Q: The target is a FeoA family protein from Thermoprotei: MLTLDKARPGARLRIVSMDGRGWVQRLYQMGLLPGSIVEIVSNYGAGPVVLRVMGAEVAVGRGIARRIYVEEVKES

The starting binder is a nanobody, numbered sequentially rather than by an antibody scheme: EVQLVESGGGVVQPGGSLRLSCAASGFTLSDDLMYWYRQAAGIERELIAAIINDGSTVYVDSVKGRFTISRDNSENTMYLQMNSLRAEDTGLYYCARLQPYYDSSRRISFDQSWGQGTLVTVSS

Predicted complex (target, then binder):
Amino acid sequence: MLTLDKARPGARLRIVSMDGRGWVQRLYQMGLLPGSIVEIVSNYGAGPVVLRVMGAEVAVGRGIARRIYVEEVKES
Amino acid sequence: EVQLVESGGGVVQPGGSLRLSCAASGFTLSDDLMYWYRQAAGIERELIAAIINDGSTVYVDSVKGRFTISRDNSENTMYLQMNSLRAEDTGLYYCARLQPYYDSSRRISFDQSWGQGTLVTVSS
């Protein structure tokens, strides 16, 4: 299963599940919801993963990014 | 048994308003993530608004400032107030429930339940 910290720039991904509890509420408030489609803006392997979701750019730290599970969005 | 029933759709002129309702039964609406989706003809269903269990709200940019999601916990009902309606808002509107749980890998995953949809047509 793919985690957000390993996503490549330009990828379109759906959020599937998450590890952890305390920080997920803040992610939900930023639009990082289960079922949301994200587009990866940048991921250099260090520093935050930058993505676009619901029309806004969001920076996600690597500790949290490795706990967010995603799947590739298939063209339909 | 979990049920979600949407209502309040109809035909309205551009610039008009509608209020959609999502009546929930079989669960307490305020405990879960509650979503509004819409589906225009020929387009995949899109998430447009969410209300989170702490009451905070999230909107897609195309509806910010025009649509307001809310809930009435005493009636176990979620609402979508739609103002300044445009032709591109035409579509089938669904409410959805996502219930978090720990799966067998002890990750937070989600069960998803949908309503049948209510049709909104914005035309002059």

Where do they meet?

A: The binder's CDR1 and CDR2 sit against target Tyr28 and Gln29, on a helix, and Leu33 and Pro34, in the following loop. Its framework covers target Met54, while CDR3 reaches from Pro34 to Met18, Asp19 and Arg21. All structures and changes in binding here come from computer prediction, not laboratory measurement.

Q: Would you expect the binder mutations I108M and F110Y together to destabilise the complex?

A: No, predicted stability stays about the same, so the starting design remains the current lead. In CDR3, Ile108 makes a backbone hydrogen bond with target Met18 and rests against Arg21, whereas methionine only grazes Ser17 and Met18. Binder Tyr110 keeps phenylalanine's contact with target Pro34. The contacts don't explain why the losses cost so little.

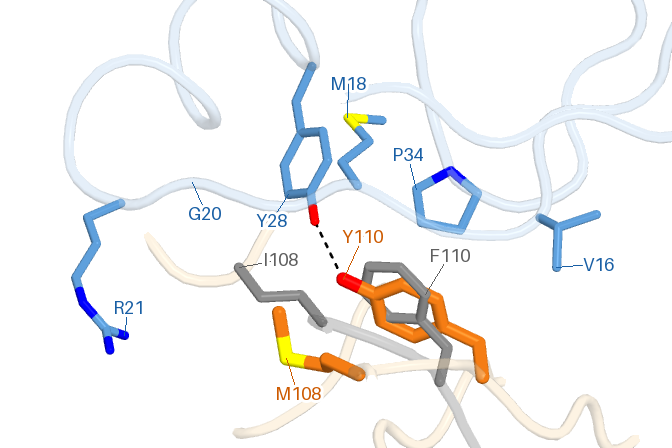
I108M and F110Y near target Met18, Arg21 and Pro34, with old side chains gray, new ones orange and target residues blue. Each close-up shows one of several predicted models, with close polar atoms joined by dashes; some don't hold up in repeat predictions, and the text doesn't count them.

Q: Would L33Y with Y35N be a gain or a loss for binding?

A: A predicted loss. In CDR1, Leu33 lies against target Tyr28 and Pro34, while Tyr35 touches the target's own Leu33 and hydrogen-bonds to the Pro34 backbone. The new contacts are uncertain. Asparagine may be too short to replace tyrosine, though either mutation could be responsible.

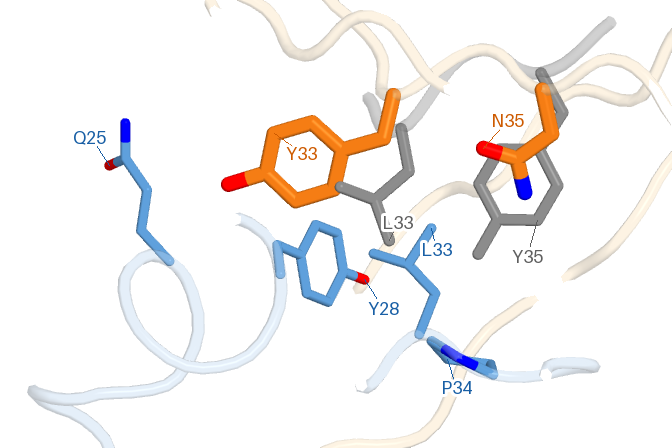
L33Y and Y35N beside target Tyr28, Leu33 and Pro34.

Q: Is the design with D54G and S109Y an upgrade or a downgrade?

A: A downgrade, as modelled. Asp54 in CDR2 hydrogen-bonds to target Gln29, and Ser109 in CDR3 just brushes target Ser17. Glycine removes a polar side chain and tyrosine adds bulk, but their effects can't be separated, and neither is reliably placed.

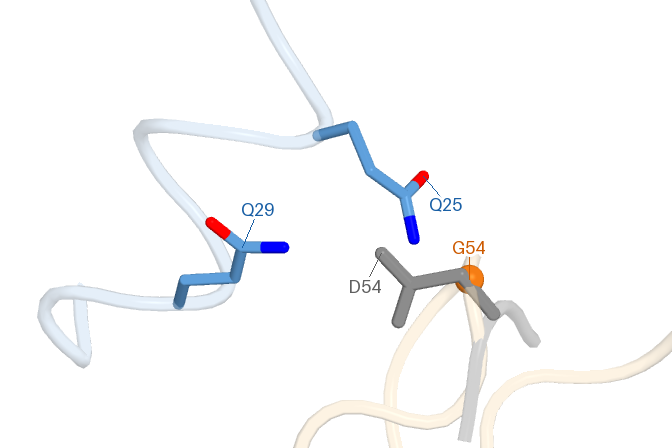
D54G overlaid on the earlier pose, with target Gln25 and Gln29.

Q: With I52L, is binding tightened or loosened?

A: Seemingly neither, by the prediction, so it isn't kept. Ile52 in CDR2 sits against target Tyr28 and Gln29. Leucine's placement is unclear, but its similar size and hydrophobicity may let it serve equally well.

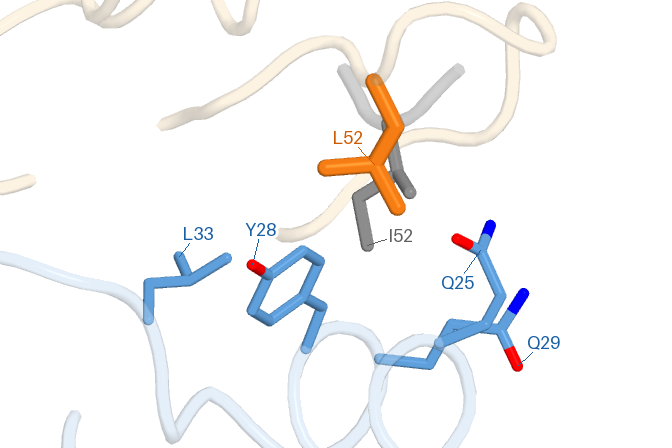
I52L beside target Tyr28 and Gln29.

Q: Should L33W with D54H destabilise the complex?

A: Yes, that is the expectation. The pair replaces both the leucine against target Tyr28 and Pro34 and the aspartate bonded to Gln29. No dependable arrangement emerges; tryptophan may be too large, or histidine a poor substitute.

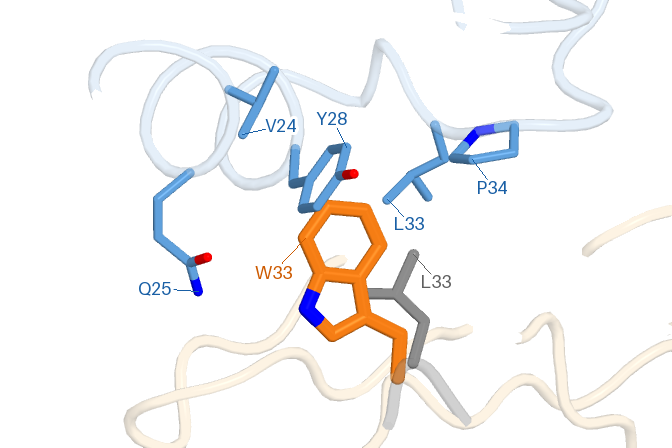
L33W overlaid on the earlier pose, near target Tyr28, Leu33 and Pro34.

Q: Does binding gain or lose from R107L with F110V?

A: It is predicted to lose. In CDR3, Arg107 lies along target Asp19 and Tyr69, and Phe110 meets target Pro34. Both replacements are shorter and may fail to reach, though where they settle is unresolved.

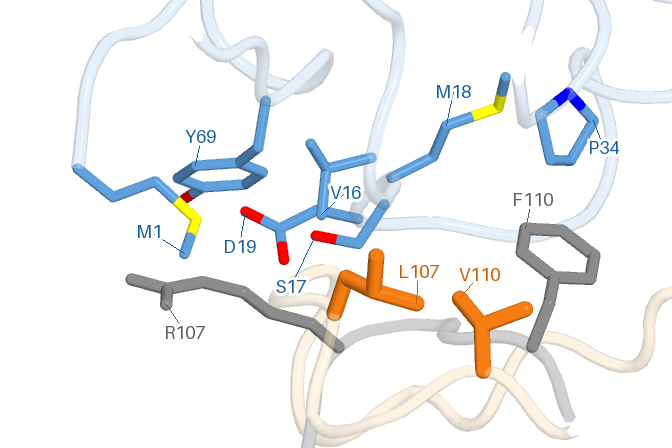
R107L and F110V overlaid on the earlier pose, with target Asp19, Pro34 and Tyr69.

Q: And R107M alone, upgrade or downgrade?

A: A computed downgrade, with uncertain new contacts. Methionine is long and flexible but neutral. Since the design carrying leucine here also falls behind, arginine's reach or its positive charge near target Asp19 may matter.

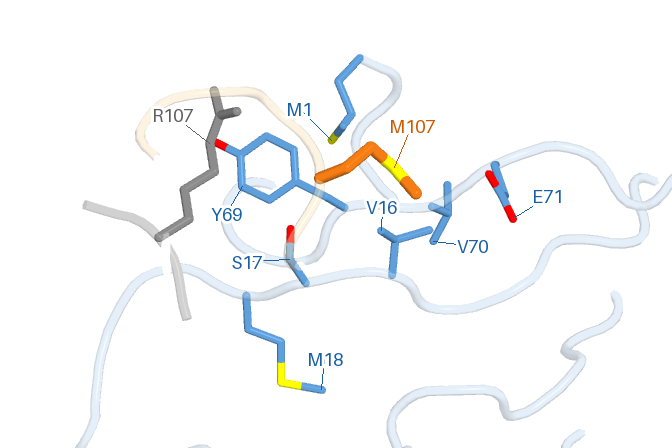
R107M overlaid on the earlier pose, near target Met18 and Tyr69.

Q: Does Y35L tighten or loosen binding?

A: It loosens it, going by the prediction. Leucine's position is uncertain, but it has no hydroxyl to offer the backbone of target Pro34 and no ring to lay against target Leu33. Hydrophobicity alone seems insufficient here.

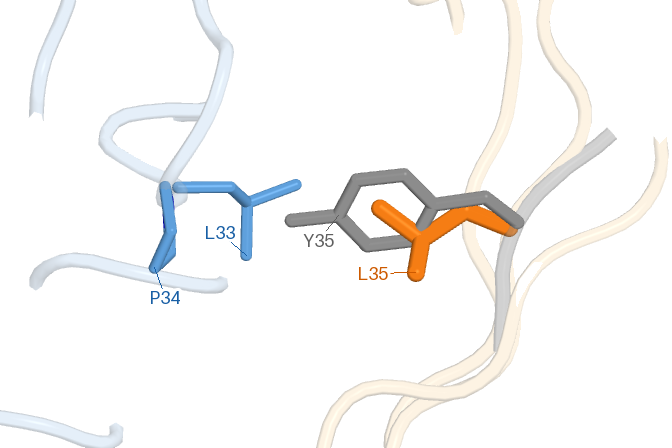
Y35L beside target Leu33 and Pro34.

Q: Would you expect P100L to destabilise the complex?

A: No, the complex is predicted to be greatly stabilised, and this becomes the current lead. Pro100 in CDR3 has no consistent target contact, whereas leucine reaches Tyr28 and Pro34, plausibly filling a hydrophobic gap. Removing proline may also let the loop adjust. Elsewhere, binder Phe110 adds contacts with target Val16 and Gly35, and binder Asp61 gains a backbone hydrogen bond with target Met54, although binder Ser56 loses its bond to Gln29.

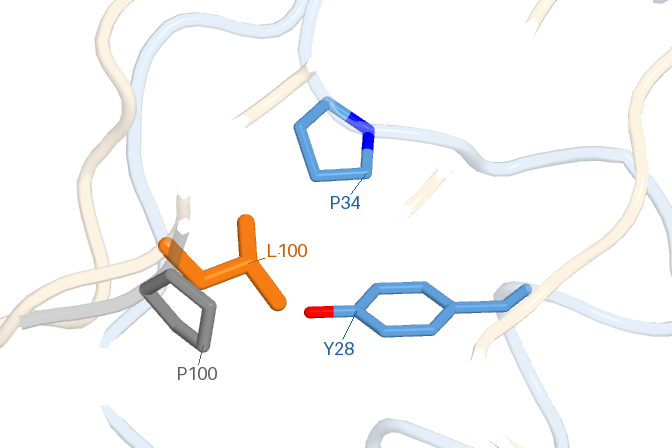
P100L beside target Tyr28 and Pro34.

Q: On that background, would L33F with I52L be a gain or a loss?

A: A predicted gain, and both join the current lead. Binder Phe33 keeps leucine's contacts with target Tyr28 and Pro34 and adds target Leu33, which binder Val58 now also touches. Binder Leu52 retains Tyr28 but releases Gln29, and the hydrogen bonds from binder Asn53 and Asp54 to target Gln25 and Gln29 disappear. Broader hydrophobic packing appears to outweigh them. The earlier neutral result for I52L points toward phenylalanine, but that comes from a different background.

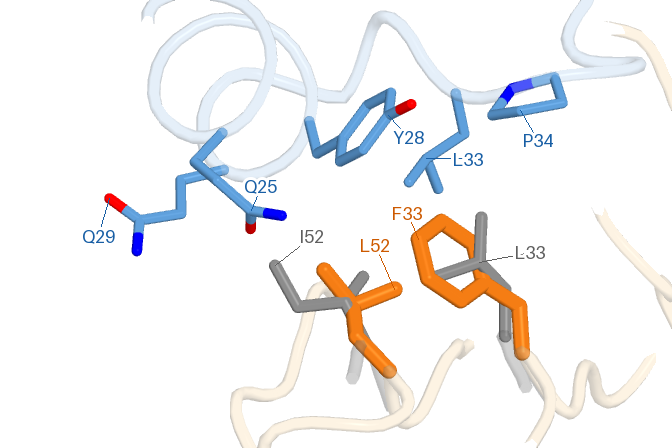
L33F and I52L among target Tyr28, Gln29, Leu33 and Pro34.

Q: Is adding Y102W and I108L an upgrade or a downgrade?

A: A steep downgrade in predicted binding. In the current lead's CDR3, Tyr102 leans on target Arg21, while Ile108 touches target Val24 and keeps its backbone bond with Met18. A larger ring or shifted branch might disturb that fit, but the new geometry is unresolved.

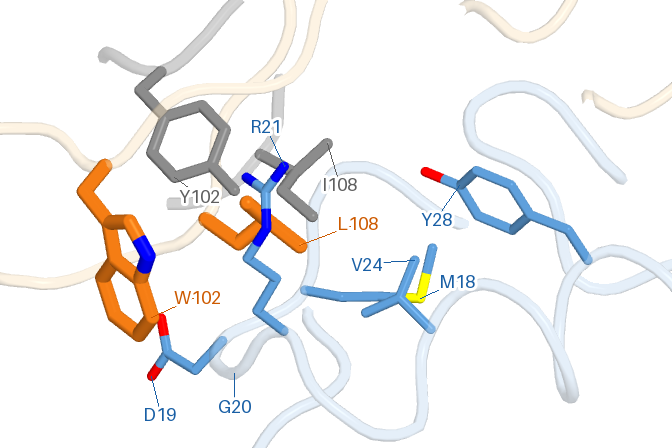
Y102W and I108L near target Met18, Arg21 and Val24.

Q: With L100M and F110D, is binding tightened or loosened?

A: Greatly loosened, as modelled, with no trustworthy placement. Both original side chains cover target Pro34, and Phe110 also meets target Val16 and Gly35. Burying aspartate's charge on that nonpolar surface would probably be costly, though methionine may contribute too.

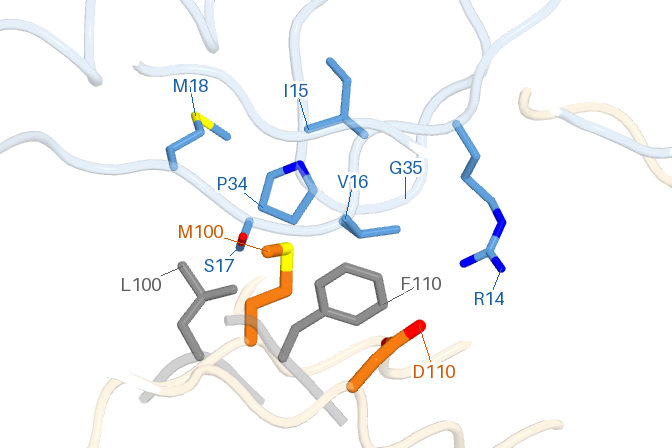
L100M and F110D overlaid on the earlier pose, with target Val16, Pro34 and Gly35.

Q: Is L100I likely to destabilise the complex?

A: Yes, severely, according to the prediction. Leucine rests on target Pro34, while isoleucine's contacts can't be assigned. The two are the same size, but isoleucine branches closer to the backbone, so shape probably matters here.

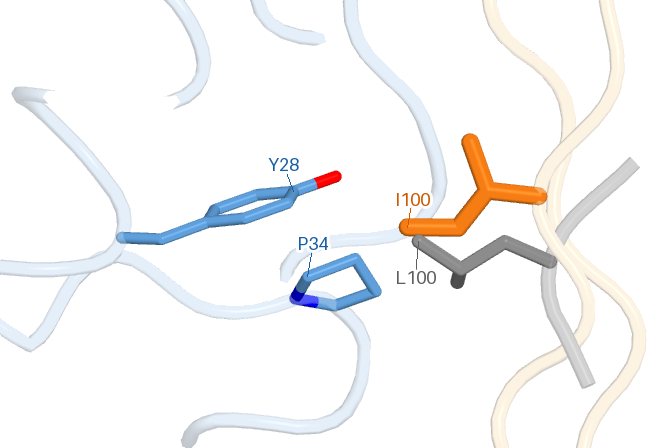
L100I beside target Tyr28 and Pro34.

Q: Would L98W with I108L be a gain or a loss?

A: A large computed loss. Leu98 in CDR3 only skims target Pro34, while binder Ile108 engages Met18 and Val24. Neither replacement has a clear position. Both designs containing I108L fare badly, but neither isolates it.

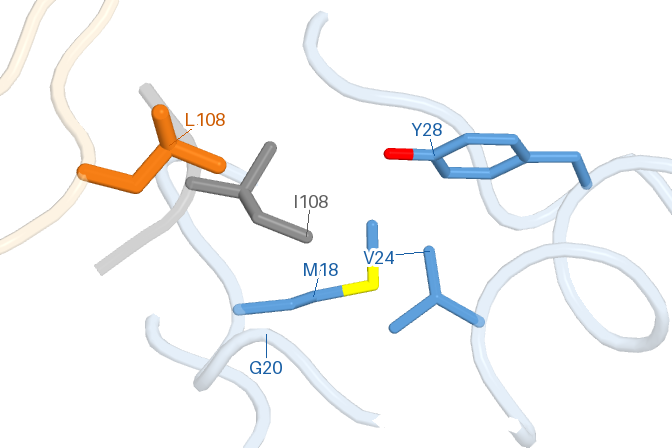
I108L near target Met18, Val24 and Tyr28.

Q: Is L98W by itself an upgrade or a downgrade?

A: A major predicted downgrade, so it could account for the preceding result without I108L. Leucine's light touch on target Pro34 need not mean there is spare room. Tryptophan may crowd the interface or its own loop, though its placement is uncertain.

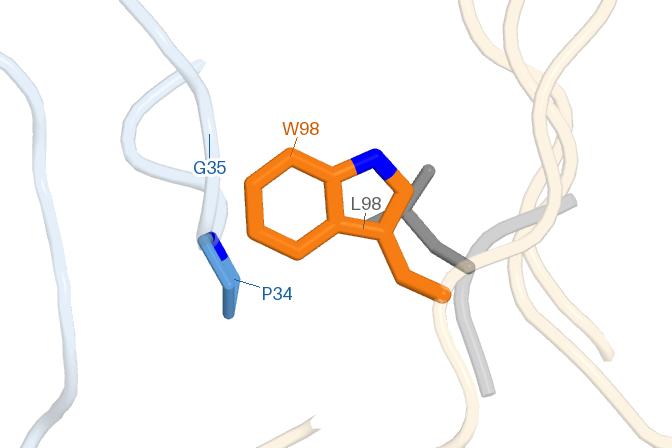
L98W beside target Pro34 and Gly35.

Q: Does I108T make binding tighter or looser?

A: Much looser, by the look of the prediction, which leaves the new contacts unsettled. Threonine keeps isoleucine's branch point and could in principle keep the backbone bond to target Met18. However, it is smaller and polar, probably a poor match for target Val24.

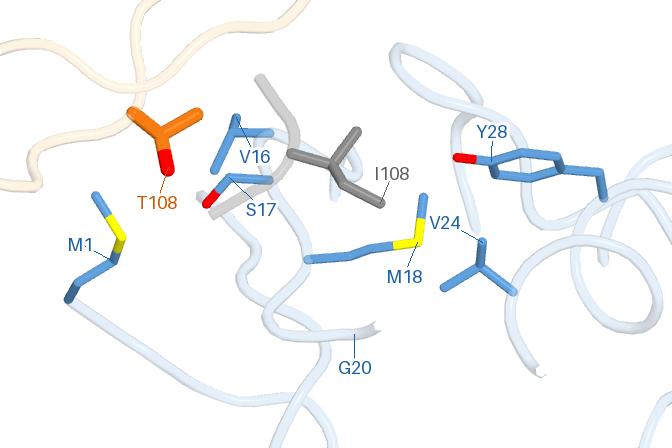
I108T overlaid on the earlier pose, near target Met18 and Val24.

Q: Would you expect L98V with Q99K to destabilise the complex?

A: No, it is expected to be stabilised, and both CDR3 mutations enter the current lead. Valine, like leucine, only grazes target Pro34, and neither glutamine nor lysine at 99 makes a lasting target contact. The contacts don't explain the gain, and neither mutation can take sole credit.

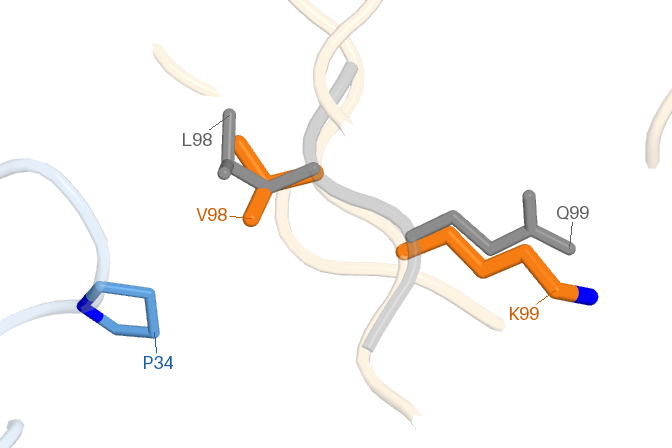
L98V and Q99K with target Pro34.

Q: Would R106Y with F110H be a gain or a loss?

A: A heavy predicted loss. Arg106 in CDR3 hardly meets target Arg21, whereas binder Phe110 covers target Val16, Pro34 and Gly35. Histidine's smaller, more polar ring may suit that patch poorly, but the new arrangement is unclear and tyrosine could share the blame.

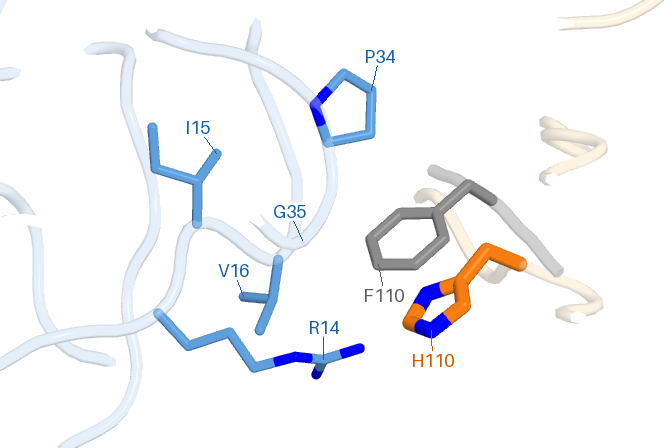
F110H overlaid on the earlier pose, with target Val16, Pro34 and Gly35.

Q: Which design ranks highest overall?

A: The one carrying L33F, I52L, L98V, Q99K and P100L. Its interface is confidently modelled, and its predicted binding is far better than the starting design's: EVQLVESGGGVVQPGGSLRLSCAASGFTLSDDFMYWYRQAAGIERELIAAILNDGSTVYVDSVKGRFTISRDNSENTMYLQMNSLRAEDTGLYYCARVKLYYDSSRRISFDQSWGQGTLVTVSS

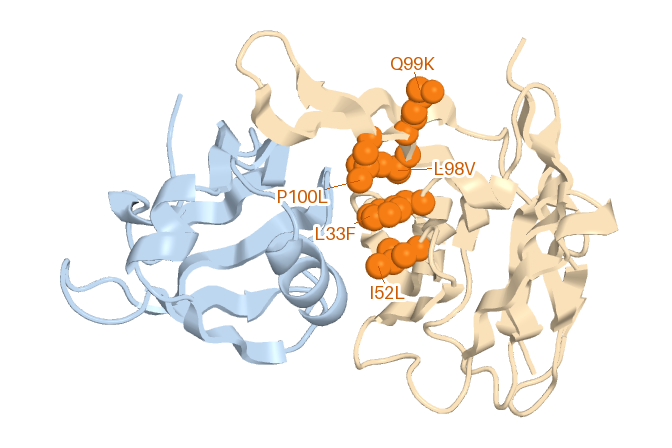
The whole final complex, with the target pale blue, the binder pale orange and side chains that differ from the start as orange spheres.

Q: What does this target want from a binder?

A: The predictions favor close hydrophobic cover over target Tyr28, Leu33 and Pro34. The binder supplies it through Phe33, Leu100 and a leucine or isoleucine at 52, with Tyr35 adding a hydrogen bond to the target backbone and Phe110 extending the cover to target Val16. Leucine at 100 gives the clearest single gain.

On one flank, the predictions favor a hydrophobic binder residue such as Ile108, its backbone paired with target Met18, and Arg107 against target Asp19 and Tyr69. On the other, framework Leu47, Val58, Val60 and Asp61 surround target Met54. Framework Glu44 also forms a salt bridge with target Arg12, though no mutation here tests these framework contacts.

The predictions disfavor leucine at binder position 35, tryptophan at 98, isoleucine at 100, methionine at 107 and threonine at 108. Small or strongly polar replacements for Phe110 also look unfavorable, while Val98 with Lys99 looks helpful, though both conclusions rest on paired mutations. Hydrogen bonds to target Gln25 and Gln29 appear expendable when the hydrophobic packing improves.